Nanobody edits against an Hpt domain-containing protein

An arginine on one helix of the target, an Hpt domain-containing protein from Gammaproteobacteria, met both backbone and acidic side-chain atoms of the starting nanobody's CDR3 loop. All structures and binding effects described here came from computation rather than measurement.

Target sequence: MDANMMIMSSDSDKPIDISDPFARQLMARYLQRRDADISALRNALKETEFEKIRITGHNMFGSGAAYGLDEISRLGQNIEDAAEEGDSARLTGLISDLEHYLKALKIV

Starting nanobody: QVQLVESGGGLVQPGGSLRLSCAASGFTFSLGVSGWYRQAPGKQRELVARFKPGIRTDYADSVKGRFTISGDNAKNTVYLQMNSLKPEDTAVYYCNAHRITDPDTDAVENYWGQGTQVTVSS

Co-folded model of the target and the binder:
């Protein structure tokens, strides 16, 4: 696979190709906020701050689809649900899944 | 004030075709994701087709090859062409649109039309 030629989604073989420069800028800003979420979520989990985790999950759930990133919405919903239950083991896995998804994304 | 108005639903025989329209007022189908969802009685609302400007178009597996989403920017309208209709396609079809209201936060607005009934029956 030529990783430098295409944007890859974890849920499909079809790349994410953003040709509109304004849409690319919006996407880049959105993804920067999700990258910052990784450390923020891990710190909140370490401190058992489940309400902060729930809010972050809720925001991801509410926003991912608008950017065409359905996996962000799915992960956000699961993170919100796990935070409501105080399920630290599930949250650890979900945060790792988010990190992996973001690292696998490539925007052309 | 944002409104989405669907039209084009109705009763059709199996194998028939319908074209749904979603006209928007109060915003433009330009940057946010828009599409069609459907809900049959007693079931959850499900994605049918989604128009991702500058990215791609997605279809539910159950409608691939039969349904086509398209847009007309001059009319600010999104369409769903439905061919080879089956009884399983019977549902209320909803237009959905997202508006990114602040690119520096996660703030989005999510709009739904009132729905249009599609019934596929002999």
């Amino acid at each position: 696979m030529d990783a430098n030629m295409m944007i890859m989604s974890s849920d499909s073989d079809k790349p994410i190709d953003i040709s509109d420069p304004f849409a690319r800028q919006l996407m880049a800003r959105y993804l920067q906020r999700r990258d910052a979420d990784i450390s923020a979520l891990r710190n909140a989990l370490k401190e058992t701050e489940f309400e902060k985790i729930r809010i972050t999950g809720h925001n991801m759930f509410g926003s991912g689809a608008a950017y065409g990133l359905d996996e962000i919405s799915r992960l956000g919903q699961n993170i919100e649900d796990a935070a409501e239950e105080g399920d630290s083991a599930r949250l650890t896995g979900l945060i790792s899944d988010l990190e992996h998804y973001l690292k696998a994304l490539k925007i052309v | 004030q944002v409104q989405l108005v669907e039209s084009g639903g109705g009763l059709v025989q199996p194998g028939g075709s319908l074209r749904l329209s979603c006209a928007a007022s109060g915003f433009t189908f330009s940057l946010g994701v828009s599409g069609w969802y459907r809900q049959a009685p007693g079931k959850q609302r499900e994605l049918v087709a989604r128009f991702k400007p500058g990215i791609r178009t997605d279809y539910a597996d159950s409608v691939k090859g039969r349904f086509t989403i398209s847009g007309d920017n001059a009319k600010n309208t999104v369409y769903l062409q439905m061919n080879s209709l089956k009884p399983e396609d019977t549902a209320v079809y909803y237009c959905n649109a997202h508006r990114i209201t602040d690119p520096d936060t996660d703030a989005v607005e999510n709009y739904w039309g009132q729905g249009t009934q599609v019934t596929v029956s002999s």

Numbering is sequential along each chain, with no antibody scheme applied. That arginine, target R33, formed a basic patch with target R29 and R34. Nearby lay a nonpolar surface around target F22, L26, A66 and Y67, and the acidic target D70. Each trial edited the parent sequence, meaning the best nanobody so far, and was compared with it.

Trial 1. V108I, in CDR3, was computed to be strongly unfavorable. Binder V108 had rested against target A66, whereas the variant could not be placed with confidence. The extra methylene may not have fitted against that helix.

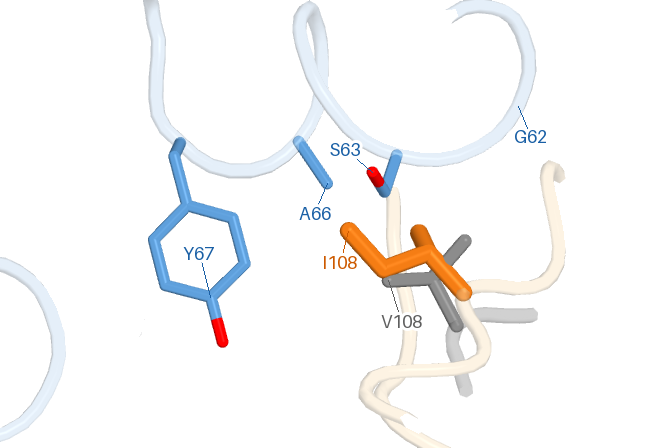
V108I laid onto the earlier design's pose near target G62, S63, A66 and Y67, with the old side chain gray, the new one orange and target residues blue. Here and below, any dashes link polar atoms that lie close in one sampled model; the description keeps to bonds found in a majority of the models.

Trial 2. K52F+I55L, in CDR2, was predicted to improve binding and became the parent sequence. Binder K52 had touched target G68 and formed a salt bridge with target D70; in a shifted pose, F52 lay against target L26 and Y67. Binder position 55 moved from target I16 to M27, and binder R56 gained a hydrogen bond to the target G68 backbone. Nonpolar burial may have outweighed the lost ion pair, although this trial could not separate the edits.

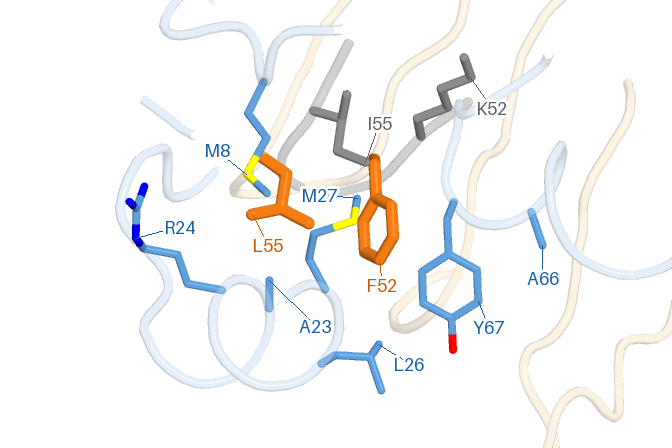
K52F+I55L among target residues including A23, L26, M27 and Y67.

Trial 3. L55E+D106G gave a poorer predicted binder. In CDR2, E55 kept no steady contact where leucine had met target M27. In CDR3, glycine gave up the salt bridges of D106 to target R33 and R34, and the pose shifted. Either charging a nonpolar contact or removing a well-paired charge could explain the loss.

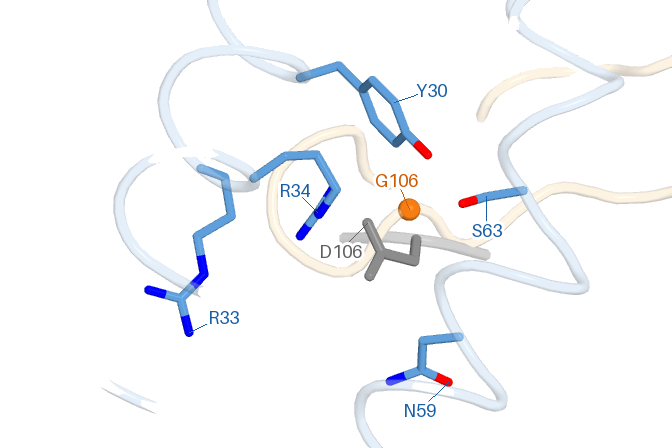
D106G near target Y30, R33, R34, N59 and S63.

Trial 4. With T105Q+D106T in CDR3, predicted binding was much weaker. Binder T105 had made a backbone hydrogen bond to target R33, and D106 had paired with target R33 and R34. No reliable pose emerged for the variant. Loss of the acid was a plausible cause, but so was a change in loop shape.

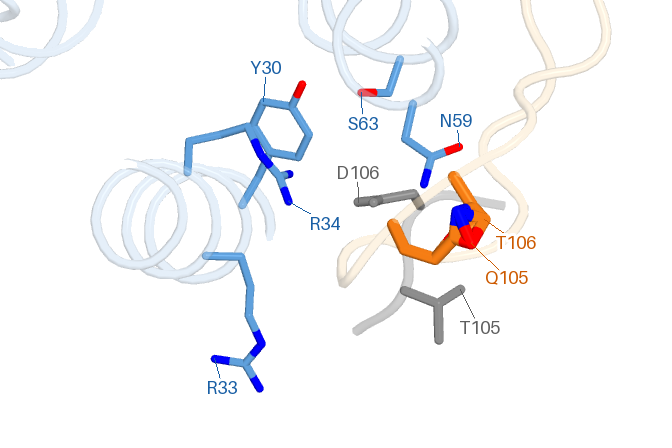
T105Q+D106T near target Y30, R33, R34, N59 and S63.

Trial 5. P53D+D58K, in CDR2, was predicted to impair binding. Binder P53 had only grazed target A23; D53 hydrogen-bonded to target S19 but sat near the like charge of target D20. Binder K58 formed a salt bridge with target D70, where D58 had held no steady contact. Meanwhile, binder L55 left target M27 and binder R56 left target G68, so the new polar contacts apparently did not repay the disturbance.

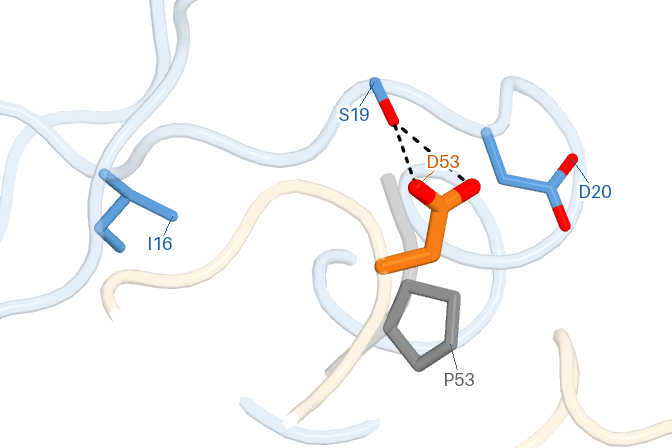
P53D near target I16, S19 and D20.

Trial 6. H98Y, in CDR3, was computed to be unfavorable. Histidine had lain against target A65 and A66, while tyrosine kept only A66. The pose shifted, breaking the hydrogen bond between the binder T105 backbone and target R33, and taking binder L55 off target M27. The larger ring may have been hard to seat there.

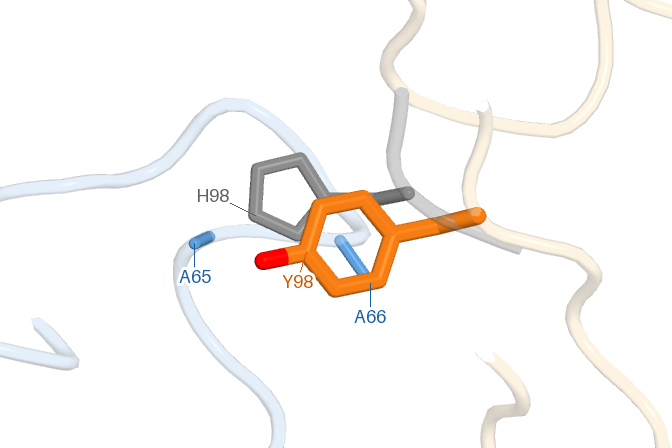
H98Y beside target A65 and A66.

Trial 7. R56I, in CDR2, produced a better predicted binder, which became the parent sequence. Isoleucine still lay against target G68 but could not make the arginine's hydrogen bond to its backbone. Binder R50 took up that bond, while binder F52 lost contact with target Y67. A compact hydrophobe may have suited this loop while leaving room for R50.

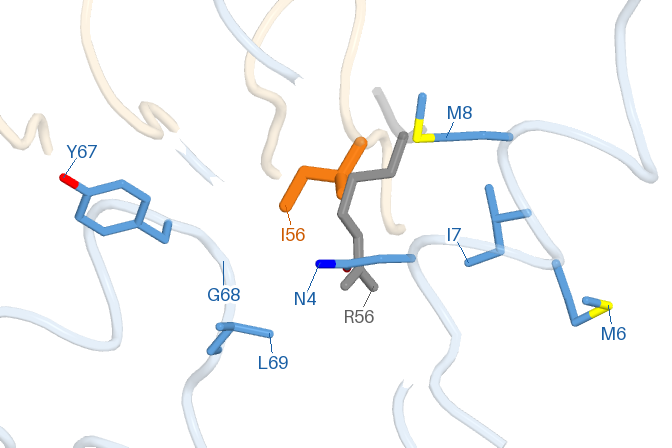
R56I near target residues including M8, Y67, G68 and L69.

Trial 8. H98Y, tried on the new parent sequence, again made predicted binding weaker. The nanobody adopted a different pose, in which tyrosine left target A65 and A66 for target I16, F22 and A23, with hydrogen bonds to target D20 and the A23 backbone. As in trial 6, tyrosine seemed to fit the original arrangement poorly.

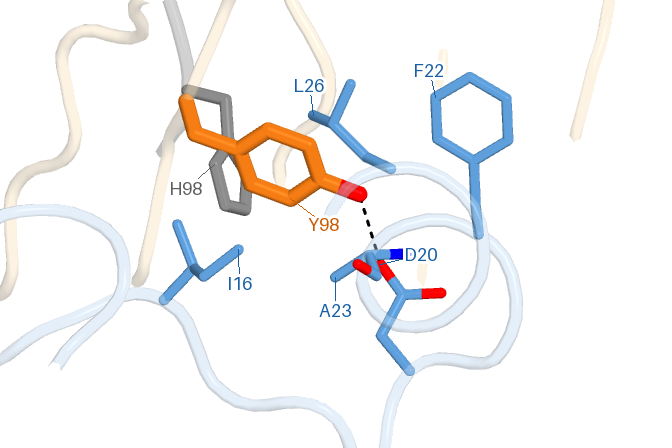
H98Y, with the old binder laid onto the new pose, near target I16, D20, F22, A23 and L26.

Trial 9. F52K, restoring the original CDR2 lysine, was predicted to impair binding. Phenylalanine had covered target L26, whereas lysine found no lasting partner, not even target D70. Binder L55 also came away from target A23 and M27. This single reversal suggested that the aromatic ring had contributed in trial 2.

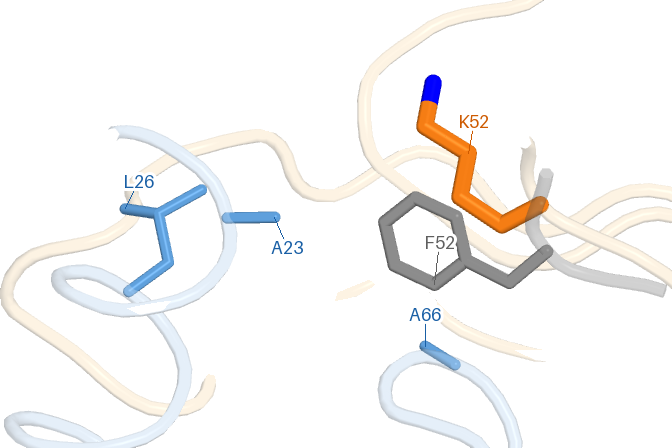
F52K near target A23, L26 and A66.

Trial 10. D104T, in CDR3, left predicted binding about the same and was not carried forward. The aspartate's salt bridge with target R29 disappeared, and threonine only brushed target R29 and R33. That ion pair apparently added little, as often happens when water competes for the charges.

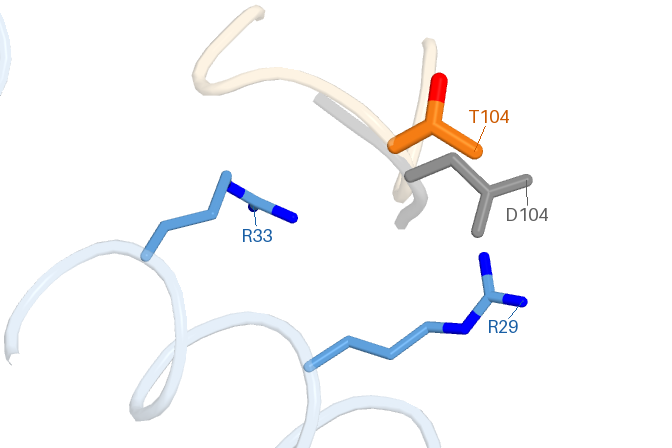
D104T beside target R29 and R33.

Trial 11. I56T, in CDR2, was a poorer predicted binder. Threonine touched target I16 instead of G68, and binder R50 lost its hold on target G68. Since both arginine and threonine fared worse than isoleucine, this position seemed to prefer a nonpolar side chain.

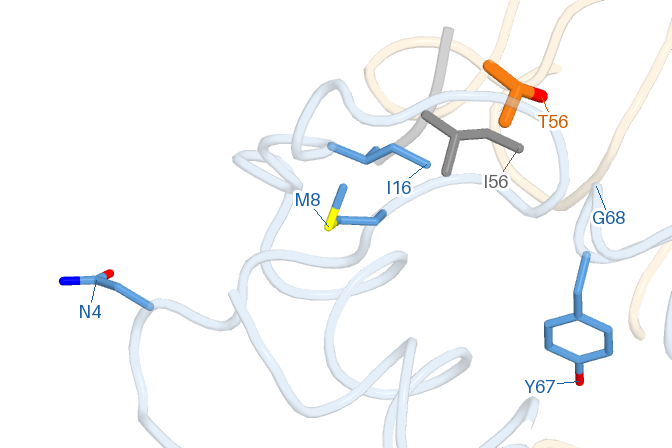
I56T near target residues including I16, Y67 and G68.

Trial 12. I100V, in CDR3, was computed to be highly unfavorable. Isoleucine had touched target A66 and Y67; valine kept Y67 but exchanged A66 for target L26. Binder T105 lost its backbone hydrogen bond to target R33, and binder D106 left target N59. The shorter side chain may have let CDR3 settle differently, although these modest changes hardly explained so large a drop.

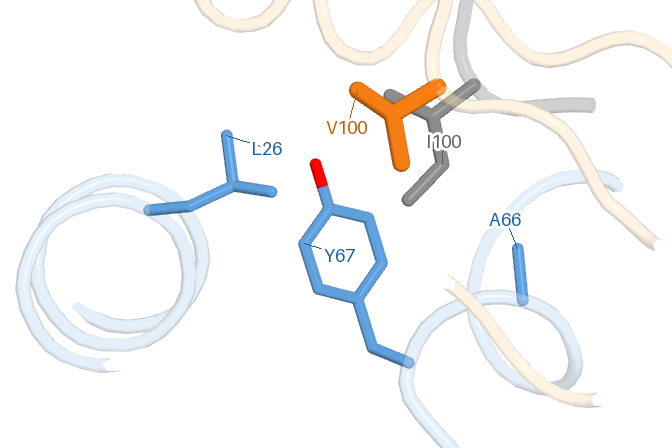
I100V among target L26, A66 and Y67.

Trial 13. G32N, in CDR1, was predicted to impair binding severely. Glycine had made only glancing contact with target A66, and the variant had no dependable pose. There may have been no room for a side chain, or the loop may have needed glycine's backbone freedom.

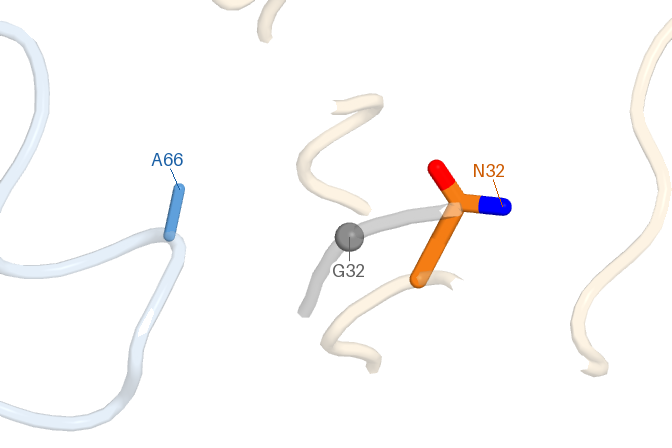
G32N beside target A66.

Trial 14. With L55V in CDR2, predicted binding was stronger, and the variant became the parent sequence. Leucine had touched target A23 and M27; in a shifted pose, valine nestled among target I18, M27 and G68. Binder S30 gained a hydrogen bond to target D20, binder L31 reached target A23, and binder F52 regained target Y67, though binder R50 released target G68. The smaller hydrophobe probably allowed a better overall fit.

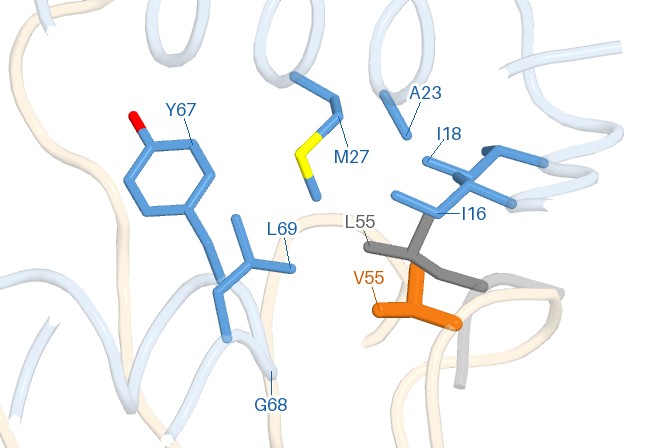
L55V among target residues including I18, A23, M27 and G68.

Trial 15. I100F+D106N, in CDR3, gave a far poorer predicted binder. Phenylalanine kept target Y67 but traded target L26 for A66. Asparagine hydrogen-bonded to target R34 and touched target N59, in place of the salt bridges to target R33 and R34. The backbones of binder P103 and T105 both let go of target R33. Added bulk, lost charge or both could have unseated the loop.

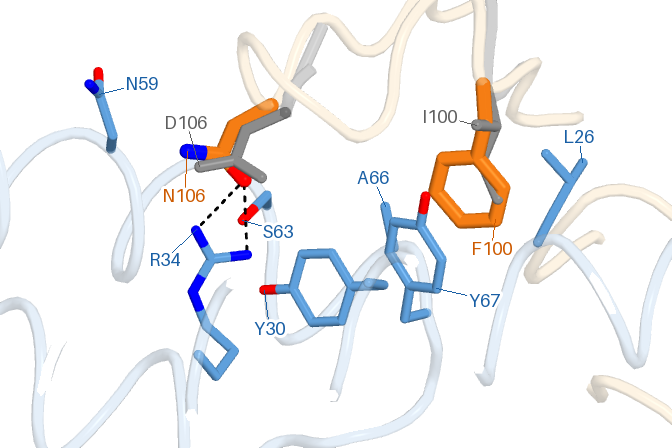
I100F+D106N near target residues including L26, R34, N59, A66 and Y67.

Trial 16. L31Q+T105W was computed to be very unfavorable. In CDR1, leucine had covered target F22, A23 and L26; in CDR3, the threonine backbone had bonded to target R33. Neither replacement held a steady contact, and the pose shifted. A polar amide probably suited the nonpolar patch poorly, but the bulky tryptophan could equally have been responsible.

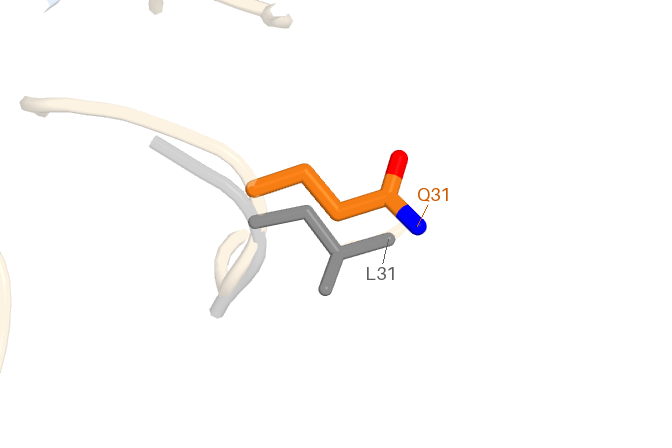
L31Q, with the old binder laid onto the new pose and no target residue close enough to be drawn.

Trial 17. S30R+P53M made predicted binding much weaker. In CDR1, arginine lost the serine's hydrogen bond to target D20 and found no stable partner, despite its complementary charge. In CDR2, methionine reached target A23 and L26, where proline had merely skimmed target I18. The pose shifted and binder L31 and F52 both left target A23, so methionine may have displaced useful neighbors.

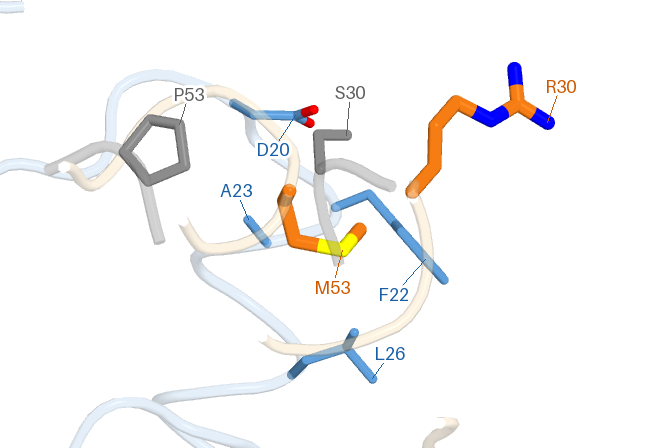
S30R+P53M near target D20, F22, A23 and L26.

Trial 18. G54K+D104F was predicted to impair binding greatly. In CDR2, glycine had made a backbone-to-backbone hydrogen bond with target D17, whereas lysine leaned on target D20. In CDR3, phenylalanine lay against target R29 without the salt bridge. The pose shifted, and binder S30 lost target D20. Trial 10 had shown that the acid could be spared, which pointed to the lost glycine or the ring's bulk.

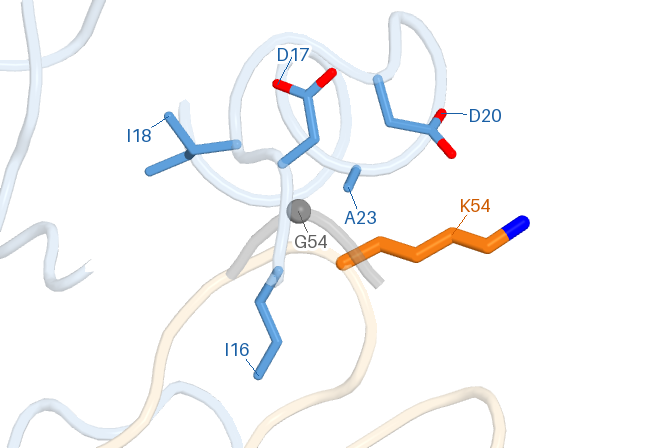
G54K near target I16, D17, I18, D20 and A23.

The best design was the parent sequence from trial 14, carrying K52F+I55V+R56I relative to the start. It was a far better predicted binder than the starting nanobody, and its interface was modelled with confidence.

Final nanobody: QVQLVESGGGLVQPGGSLRLSCAASGFTFSLGVSGWYRQAPGKQRELVARFFPGVITDYADSVKGRFTISGDNAKNTVYLQMNSLKPEDTAVYYCNAHRITDPDTDAVENYWGQGTQVTVSS

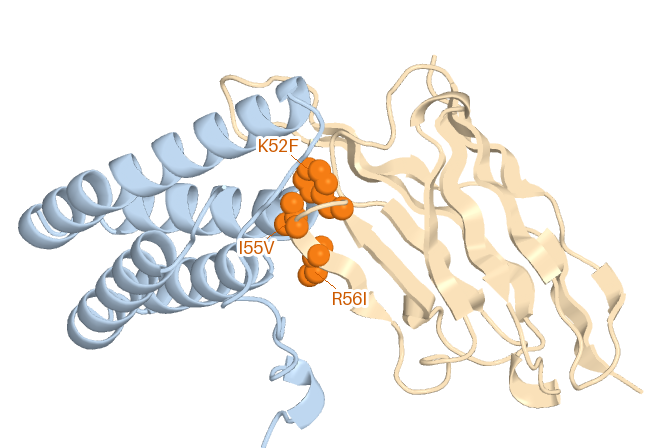
The whole final complex, with the target pale blue, the binder pale orange and the side chains that differ from the start as orange spheres.

Against this target, the predictions favored well-fitted nonpolar side chains in CDR2: an aromatic at binder 52 against target A23 and Y67, valine at 55 among target I18, M27 and G68, and isoleucine at 56. Around target A66 and Y67, they favored keeping binder G32, H98, I100 and V108, where even conservative replacements were costly.

They also favored keeping binder D106 paired with target R33 and R34, the P103 and T105 backbones bonded to target R33, L31 on the patch around target F22, and S30 and G54 beside target D20 and D17, although these positions were changed only in paired edits. Binder R50, never edited, retained its salt bridge with target D70, while the charge on binder D104 appeared dispensable. The predictions argued against polar groups at the nonpolar contacts, extra bulk near target A66, and new salt bridges gained at the expense of existing packing.